The target is a 3'-5' exonuclease from Myroides.

Target sequence: MNSFVALDFETANQHRSSVCSIGLVFVENRQIVDKYYELIKPTPNFYSYWNTKVHGLTERDTARAEEFPEIWDYLRMRIKDLPLVAHNSAFDQSCLKAVLASYNLPIHQNPFYCTFRKSKQVFPTLPNHKLNTVSEYLGFTLDNHHHALADAEACAHIALHVF

Starting binder sequence: DEDEDEDEDEDELEAKAPEYAAVMPELDAEIAEAKASPNGPEEVARLESRPLYRKFWRWLRNFMSLR

Predicted starting complex, target first:
């Protein structure tokens, strides 16, 4: 896999559609060529105490953010048909499906690959395969865990080792 | 210590997600009420020490920590 897009979402509440930030790292010919970060006004537009406890984002942070359709329209042109990669891709894929459905937008066609599952196969002796454990093992320092771009960067580095 | 836990099966964490998502509104409402009380921080800490809250937080940390 020489070209792909590493993706991370953060969500505002229990609804998978409630994406409130997105981070993307574009890899072309096994090189990181671009990075993207955006706040998203979530849908439904409220924050659970628990989600904020994880990532620190609140209603104030996304009050003036665009909604997902405007952001996605731009991003589709850059992602095209490239593979999407996420650490525990089942979560991020479910978020993407849910937010697209909530706005009556077409489902994505991109294949999803999971660095969590792949890392379990490639590095079976690690004590766990959480994003920070695997990325630090590979020499990438994850200083801002649960920030969507920082997490997508770590995911991209893992993907370059395991795919 | 929660940070030292071994990998949980990602399918098992995902399978429990609907159950925990269903209780989140009630937990959020209890936290909001505690924050509004005269001793807000102490009341929030007391709620977070309850077994249900600790179990929920352990699940959420593991689920979100995969990423």
């Amino acid at each position: 896999m020489n070209s792909f897009v590493a993706l991370d979402f953060e969500t505002a509440n229990q609804h998978r559609s409630s994406v409130c930030s997105i981070g993307l790292v574009f890899v072309e010919n096994r090189q990181i060529v671009d990075k993207y970060y955006e706040l998203i006004k979530p849908t439904p537009n409220f924050y659970s105490y628990w989600n904020t406890k994880v990532h620190g984002l609140t209603e104030r942070d996304t009050a003036r953010a665009e909604e997902f359709p405007e952001i996605w329209d731009y991003l589709r042109m850059r992602i095209k048909d490239l593979p999407l990669v996420a650490h525990n891709s089942a979560f991020d894929q479910s978020c993407l499906k849910a937010v697209l459905a909530s706005y009556n937008l077409p489902i994505h066609q991109n294949p999803f690959y999971c660095t969590f599952r792949k890392s379990k196969q490639v590095f079976p002796t690690l004590p766990n395969h959480k994003l920070n454990t695997v990325s630090e093992y590979l020499g990438f320092t994850l200083d801002n865990h649960h920030h969507a771009l920082a997490d997508a960067e770590a995911c991209a580095h893992i993907a370059l080792h395991v795919f | 210590d929660e940070d030292e836990d071994e990998d949980e099966d990602e399918d098992e964490l995902e399978a429990k997600a609907p159950e925990y998502a269903a209780v989140m509104p009630e937990l959020d409402a209890e936290i909001a009420e505690a924050k509004a009380s005269p001793n807000g921080p102490e009341e929030v800490a007391r709620l977070e020490s309850r077994p249900l809250y600790r179990k929920f937080w352990r699940w959420l940390r593991n689920f979100m920590s995969l990423r």

All structures and binding effects described here are inferred by computation, not observed in experiments.

## Binder position 64

Is the Met64Glu variant predicted to hold onto the target as well as before? Yes, about as well. In the binder's third helix, Met64 rests against the target's Val54. Glutamate keeps that contact but brings a negative charge near the target's Glu10. The position seems to tolerate this without benefiting, and the starting design remains the running best.

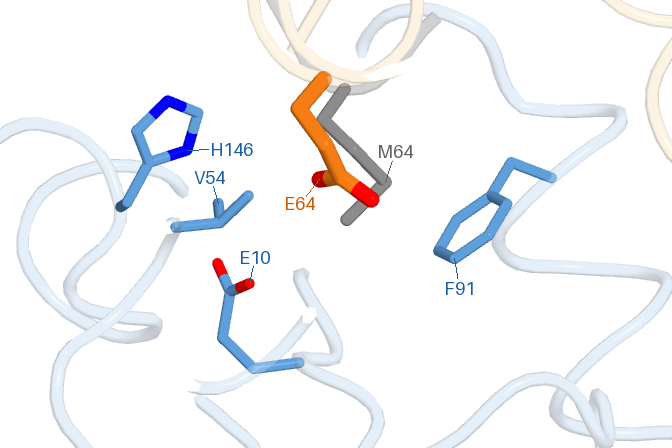
Met64Glu beside the target's Glu10 and Val54, with the old side chain in gray, the new one in orange and target residues in blue. These views use one predicted model apiece and draw its polar contacts as dashes; a bond that most other predictions lack is treated as absent in the text.

## Binder positions 6 and 56

Would Glu6Phe/Phe56Tyr hurt the binder's grip? Yes, it is expected to weaken binding. Glu6, in the opening loop, only grazes the target's Pro127 and Asn128, whereas phenylalanine lies against its Lys130. In the third helix, Tyr56 meets the target's Trp50 just as Phe56 does. The contacts do not explain the decline, and neither change is kept.

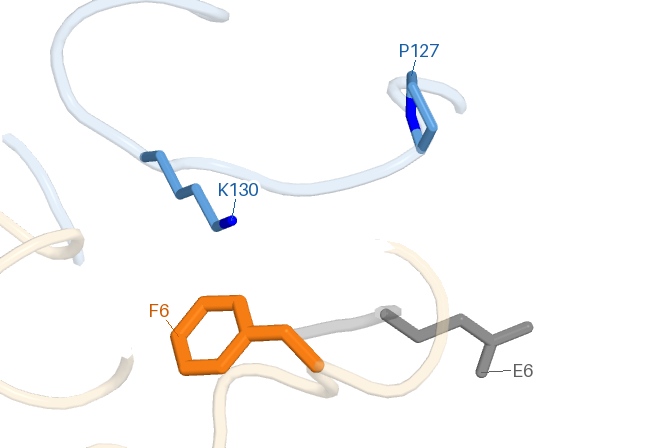
Glu6Phe with the target's Pro127 and Lys130.

## Binder positions 7 and 48

Does Asp7Val/Glu48Trp compromise recognition of the target? No, predicted recognition is essentially unaffected. Valine gives up the loop aspartate's contacts with the target's Phe116, Asn128 and His129. In the second helix, tryptophan keeps Glu48's hydrogen bond to the target's Tyr49 and trades a salt bridge with its Lys53 for packing against that lysine and Trp50. Gains and losses may cancel, and the running best stays the same.

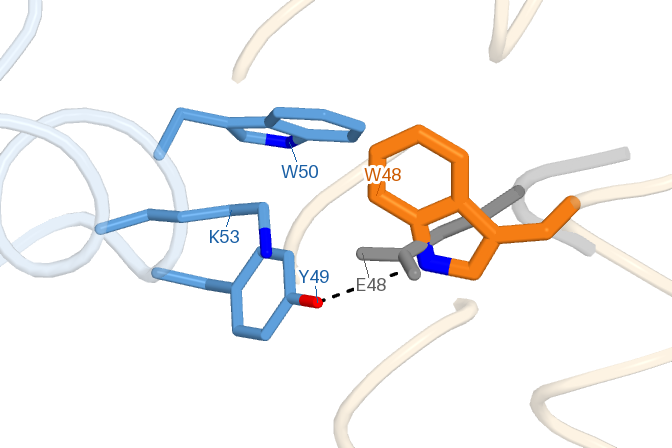
Glu48Trp with the target's Tyr49, Trp50 and Lys53.

## Binder position 60

Does the Leu60Phe variant still hold on as well in the model? Yes, and even better. From the third helix, Leu60 touches the target's Trp50 and Val54. Phenylalanine keeps both and also reaches its Asn51, so the larger, flat ring probably fills this mostly hydrophobic patch more completely. Although the binder's Asp7 slips off the target's Phe116, this variant becomes the running best.

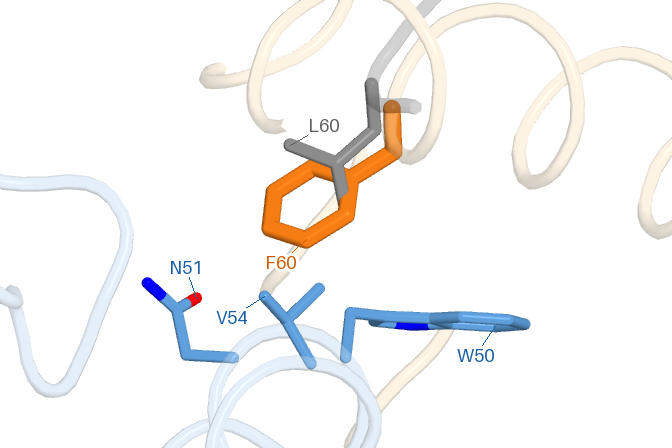
Leu60Phe with the target's Trp50, Asn51 and Val54.

## Binder positions 3 and 24

Would Asp3Asn/Met24Leu loosen the binder's grip? Yes, modelled binding weakens. Position 3, in the opening loop, makes no lasting contact with either side chain. In the first helix, Met24 spans the target's Gln14 and Trp50, while the shorter, branched leucine reaches only Gln14. Position 24 is the likelier cause, though it is not changed alone. The pair is dropped.

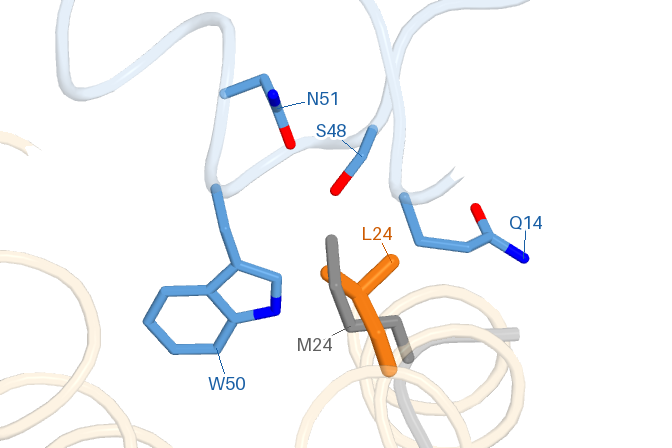
Met24Leu with the target's Gln14, Ser48, Trp50 and Asn51.

## Binder positions 24 and 65

Does Met24Gln/Ser65Asp compromise recognition? No, recognition is predicted to improve. Glutamine keeps methionine's contact with the target's Gln14 and exchanges the one with Trp50 for hydrogen bonds to its Ser48 and Asn51. An amide can both donate and accept such bonds, which suits these polar neighbours.

Near the end of the third helix, Ser65 merely brushes the target, whereas aspartate lies against its Lys130 and hydrogen-bonds to its His146. Elsewhere, the binder's Asp11 loses a salt bridge to the target's Arg117. Either change could account for the gain, and both join Phe60 in the running best.

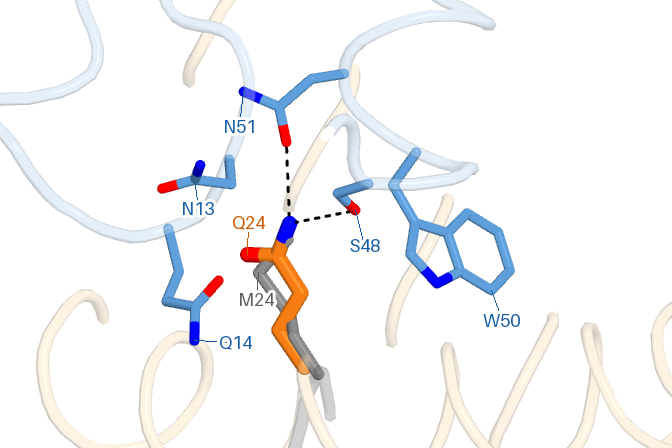
Met24Gln with the target's Gln14, Ser48, Trp50 and Asn51.

## Binder position 61

Is the Arg61Lys variant expected to hold on as well as before? Yes, much the same. Neither side chain at this third-helix position stays in touch with the target, and the positive charge is preserved. The salt bridge from the binder's Asp11 to the target's Arg117 returns without evident benefit. Arg61 stays.

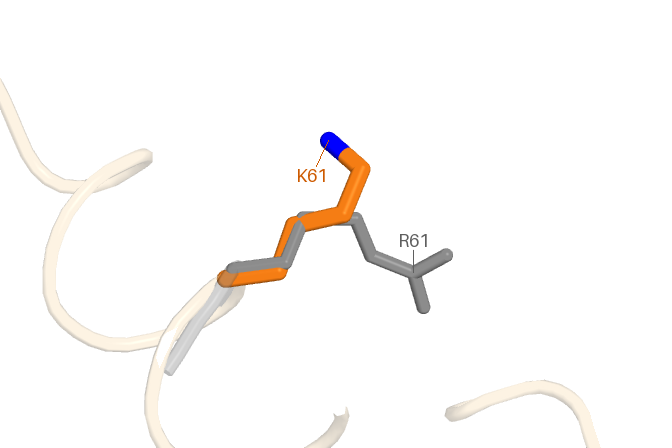
Arg61Lys, with no target residue close enough to be drawn.

## Binder position 21

Would Ala21Met hurt the binder's grip? No, predicted binding holds steady. Ala21, in the first helix, only skims the target's Gln14, and the longer methionine settles against it. A hydrophobic side chain may have little to gain from this polar loop residue. The running best keeps its alanine.

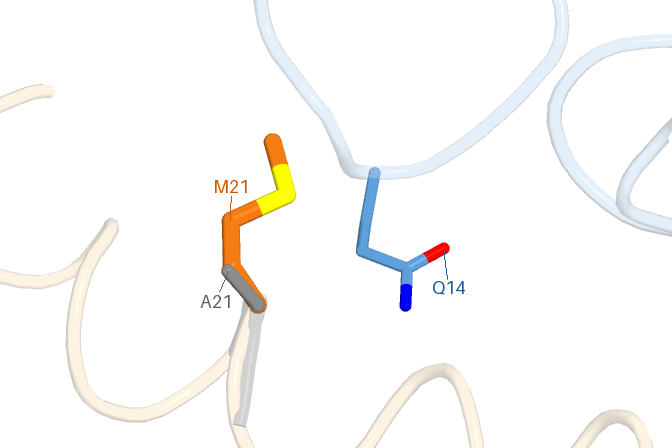
Ala21Met with the target's Gln14.

## Binder positions 63 and 64

Does Phe63Val/Met64Pro compromise recognition? Yes, severely, according to the prediction. Valine loses the contact that Phe63 makes with the target's Phe91. Proline still touches the target's Val54, but it lacks the backbone NH that a helix relies on and may distort the end of the third helix. In keeping with that, the binder's Leu66 and Arg67 lose backbone hydrogen bonds to the target's Leu131 and His145, respectively. Both changes are plausible causes, and both are discarded.

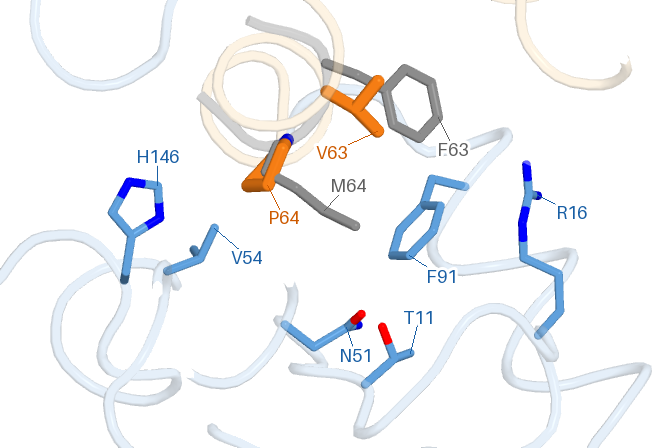
Phe63Val/Met64Pro with the target's Val54, Phe91 and His146.

## Binder positions 56 and 67

Does the Phe56Arg/Arg67Glu variant still hold on as well? No, its predicted hold is far weaker. Arg67, the binder's last residue, forms salt bridges with the target's Asp8, Glu10 and Asp92 and hydrogen bonds with its Phe9 backbone and His145. Glutamate loses all of these and puts a negative charge among the acids, so repulsion is a likely cause. Arg56 still leans on the target's Trp50, though replacing a hydrophobic ring with a charge may also cost something. The running best is unchanged.

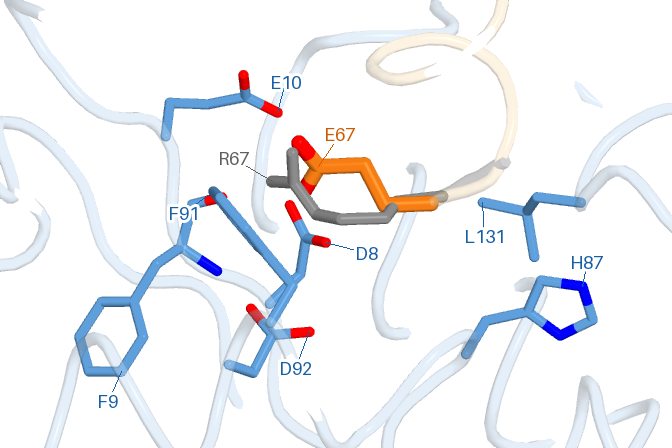
Arg67Glu with the target's Asp8, Glu10, Phe91 and Asp92.

## Binder positions 56 and 67 again

Would Phe56Tyr/Arg67Leu hurt the binder's grip? Yes, computed binding is weaker. Leucine nestles against the target's Asn88 and Phe91 but offers nothing to its acidic cluster, and the binder's Leu66 loses its backbone bond to the target's Leu131. Tyr56 again keeps the contact with the target's Trp50. The decline is smaller than with Glu67, as might be expected if attraction is lost without repulsion being added, although position 56 differs too. Neither change is kept.

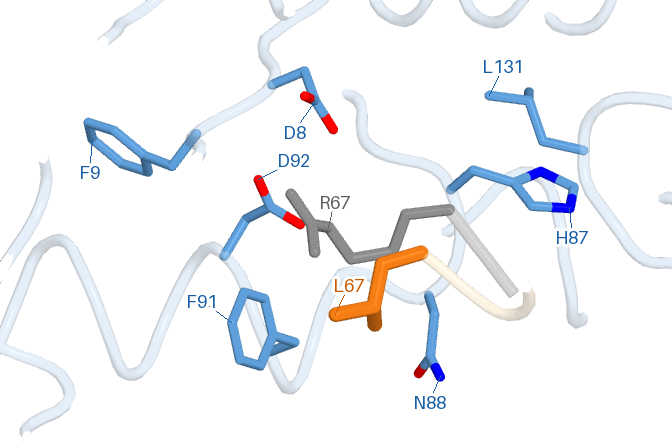
Arg67Leu with the target's Asp8, Asn88, Phe91 and Asp92.

## Binder positions 24 and 48

Does Gln24Glu/Glu48Asp compromise recognition? Yes, modelled recognition falls sharply. Glu24 rests on the target's Trp50, abandoning glutamine's contact with its Gln14 and hydrogen bonds to its Ser48 and Asn51. Unlike an amide, a carboxylate cannot donate a hydrogen bond, which may matter here. Asp48 keeps its hold on the target's Tyr49 but loses the salt bridge to Lys53. The two effects cannot be separated, and the pair is set aside.

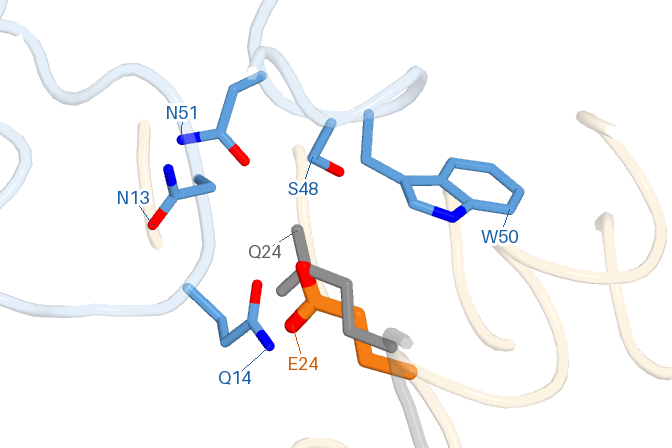
Gln24Glu with the target's Gln14, Ser48, Trp50 and Asn51.

## Binder positions 24 and 27

Is the Gln24Leu/Leu27Met variant predicted to hold on as well? No, much less well. Leu24 touches the target's Gln14 and, this time, Trp50, but cannot hydrogen-bond to its Ser48 or Asn51. One turn along the first helix, Met27 meets the target's Trp50 as Leu27 does. The lost hydrogen bonds suggest that hydrophobic packing is a poor substitute for the amide, though the more flexible methionine may contribute. Gln24 and Leu27 remain.

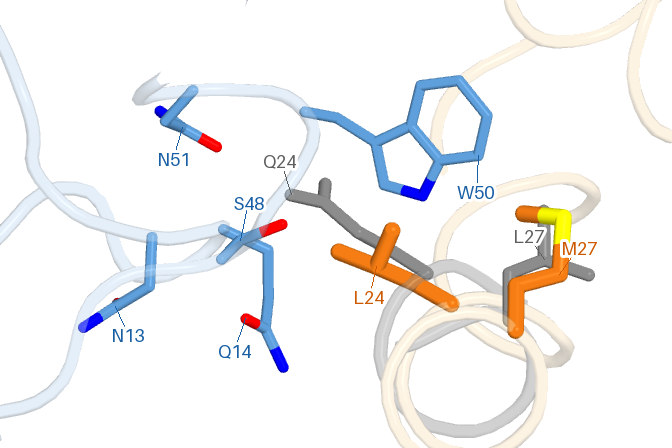
Gln24Leu/Leu27Met with the target's Gln14, Ser48, Trp50 and Asn51.

## Binder positions 28 and 65

Would Asp28Ile/Asp65Glu hurt the binder's grip? Yes, it is expected to weaken binding greatly. From the first helix, Asp28 hydrogen-bonds to the target's Ser48 and Tyr49 backbone, while isoleucine only packs against its Ser48 and Trp50. The binder's Gln24 also loses its bond to the target's Asn51, hinting at a wider disturbance. Glu65 gains a salt bridge to the target's Lys130 but gives up the bond to its His146. The new salt bridge does not appear to cover these losses, and both aspartates stay.

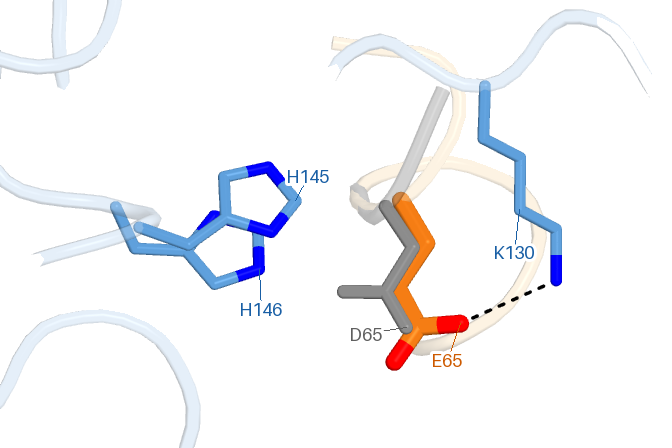
Asp65Glu with the target's Lys130, His145 and His146.

## Binder positions 25 and 53

Does Pro25Asp/Tyr53Trp compromise recognition? Yes, predicted recognition declines. In the first helix, aspartate replaces proline's packing against the target's Gln14 with a hydrogen bond. In the third, tryptophan keeps tyrosine's contact with the target's Trp50 and extends to its Tyr49. However, the binder's Lys35 and Glu48 no longer pack against that tyrosine, and Glu48 loses its salt bridge to the target's Lys53. The bulkier ring may be crowding its neighbours. The variant is not adopted.

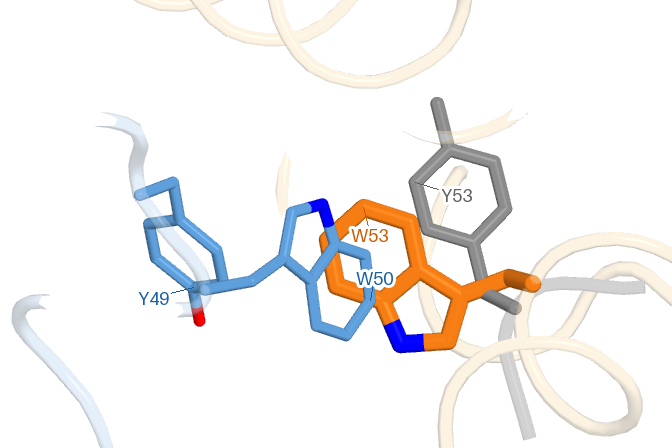
Tyr53Trp with the target's Tyr49 and Trp50.

## Binder positions 27 and 48

Does the Leu27Val/Glu48Asp variant hold on as well in the model? No, far less well. Both side chains shorten, yet Val27 still touches the target's Trp50, and Asp48 keeps glutamate's links to its Tyr49 and Lys53, salt bridge included. The contacts leave this large drop unexplained. Valine and aspartate both favor helices less than the residues they replace, which is one possible reason. The running best stands.

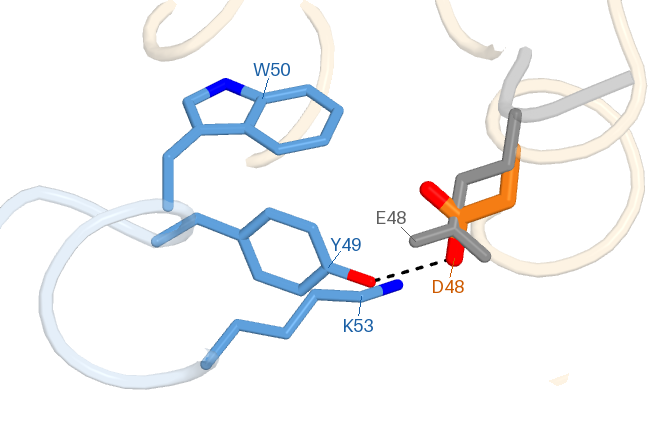
Glu48Asp with the target's Tyr49, Trp50 and Lys53.

## Binder positions 28 and 63

Would Asp28Leu/Phe63Arg hurt the binder's grip? Yes, predicted binding becomes much weaker. Leucine lies against the target's Ser48, Tyr49 and Trp50 without aspartate's hydrogen bonds, and the binder's Gln24 again loses its bond to the target's Asn51. Arg63 forfeits the contact with the target's Phe91 and brings a positive charge near its Arg16. Either change could be costly, and neither is carried forward.

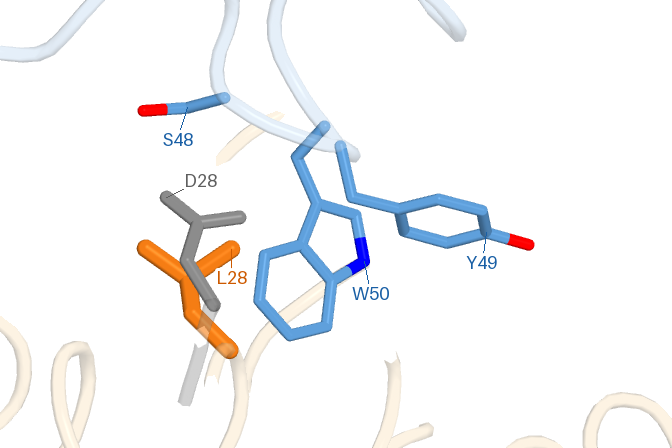
Asp28Leu with the target's Ser48, Tyr49 and Trp50.

## What the predictions favor

The best design overall carries Met24Gln/Leu60Phe/Ser65Asp and is predicted to bind far better than the starting design, with a confidently modelled interface.

Final binder sequence: DEDEDEDEDEDELEAKAPEYAAVQPELDAEIAEAKASPNGPEEVARLESRPLYRKFWRWFRNFMDLR

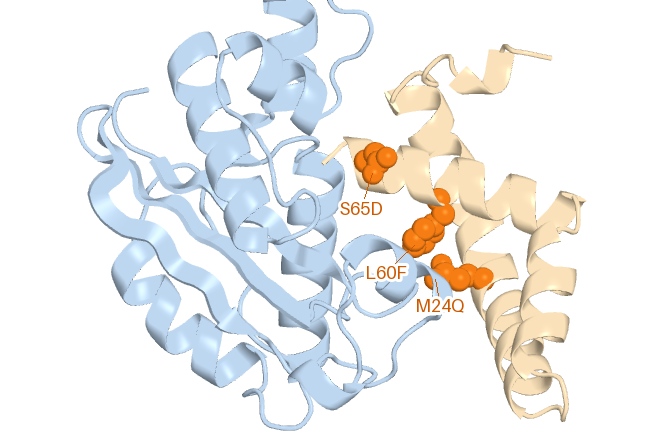
The final complex, with the target in pale blue, the binder in pale orange and the side chains that differ from the start as orange spheres.

The predictions favor a hydrophobic cradle for the target's Trp50 and Val54, built from the binder's Leu27, Tyr53, Phe56, Trp57 and Phe60. Phenylalanine at 60 is the only improvement traced to a single change, so the other preferences are less certain. Beside this cradle, the target's Ser48, Asn51 and Tyr49 backbone appear to want hydrogen-bonding partners, supplied by the binder's Gln24 and Asp28. Binder position 48 meets the target's Tyr49 and Lys53, and variants with glutamate or tryptophan there fare better than those with aspartate.

At the binder's C-terminal end, the models favor an aromatic ring at 63 against the target's Phe91, aspartate at 65 by its Lys130 and His146, and arginine at 67 among its Asp8, Glu10 and Asp92. The binder's Leu66 adds a backbone bond to the target's Leu131. Binder positions 21 and 61 show little effect from the changes tried, as does glutamate at 64.

The predictions argue against an acidic or hydrophobic residue at binder position 67, proline at 64, loss of the ring at 63, and replacing the polar side chains at 24 and 28 with hydrophobic ones. They also caution against chasing extra contacts, which can come at the expense of the hydrogen bonds and charge pairs already in place.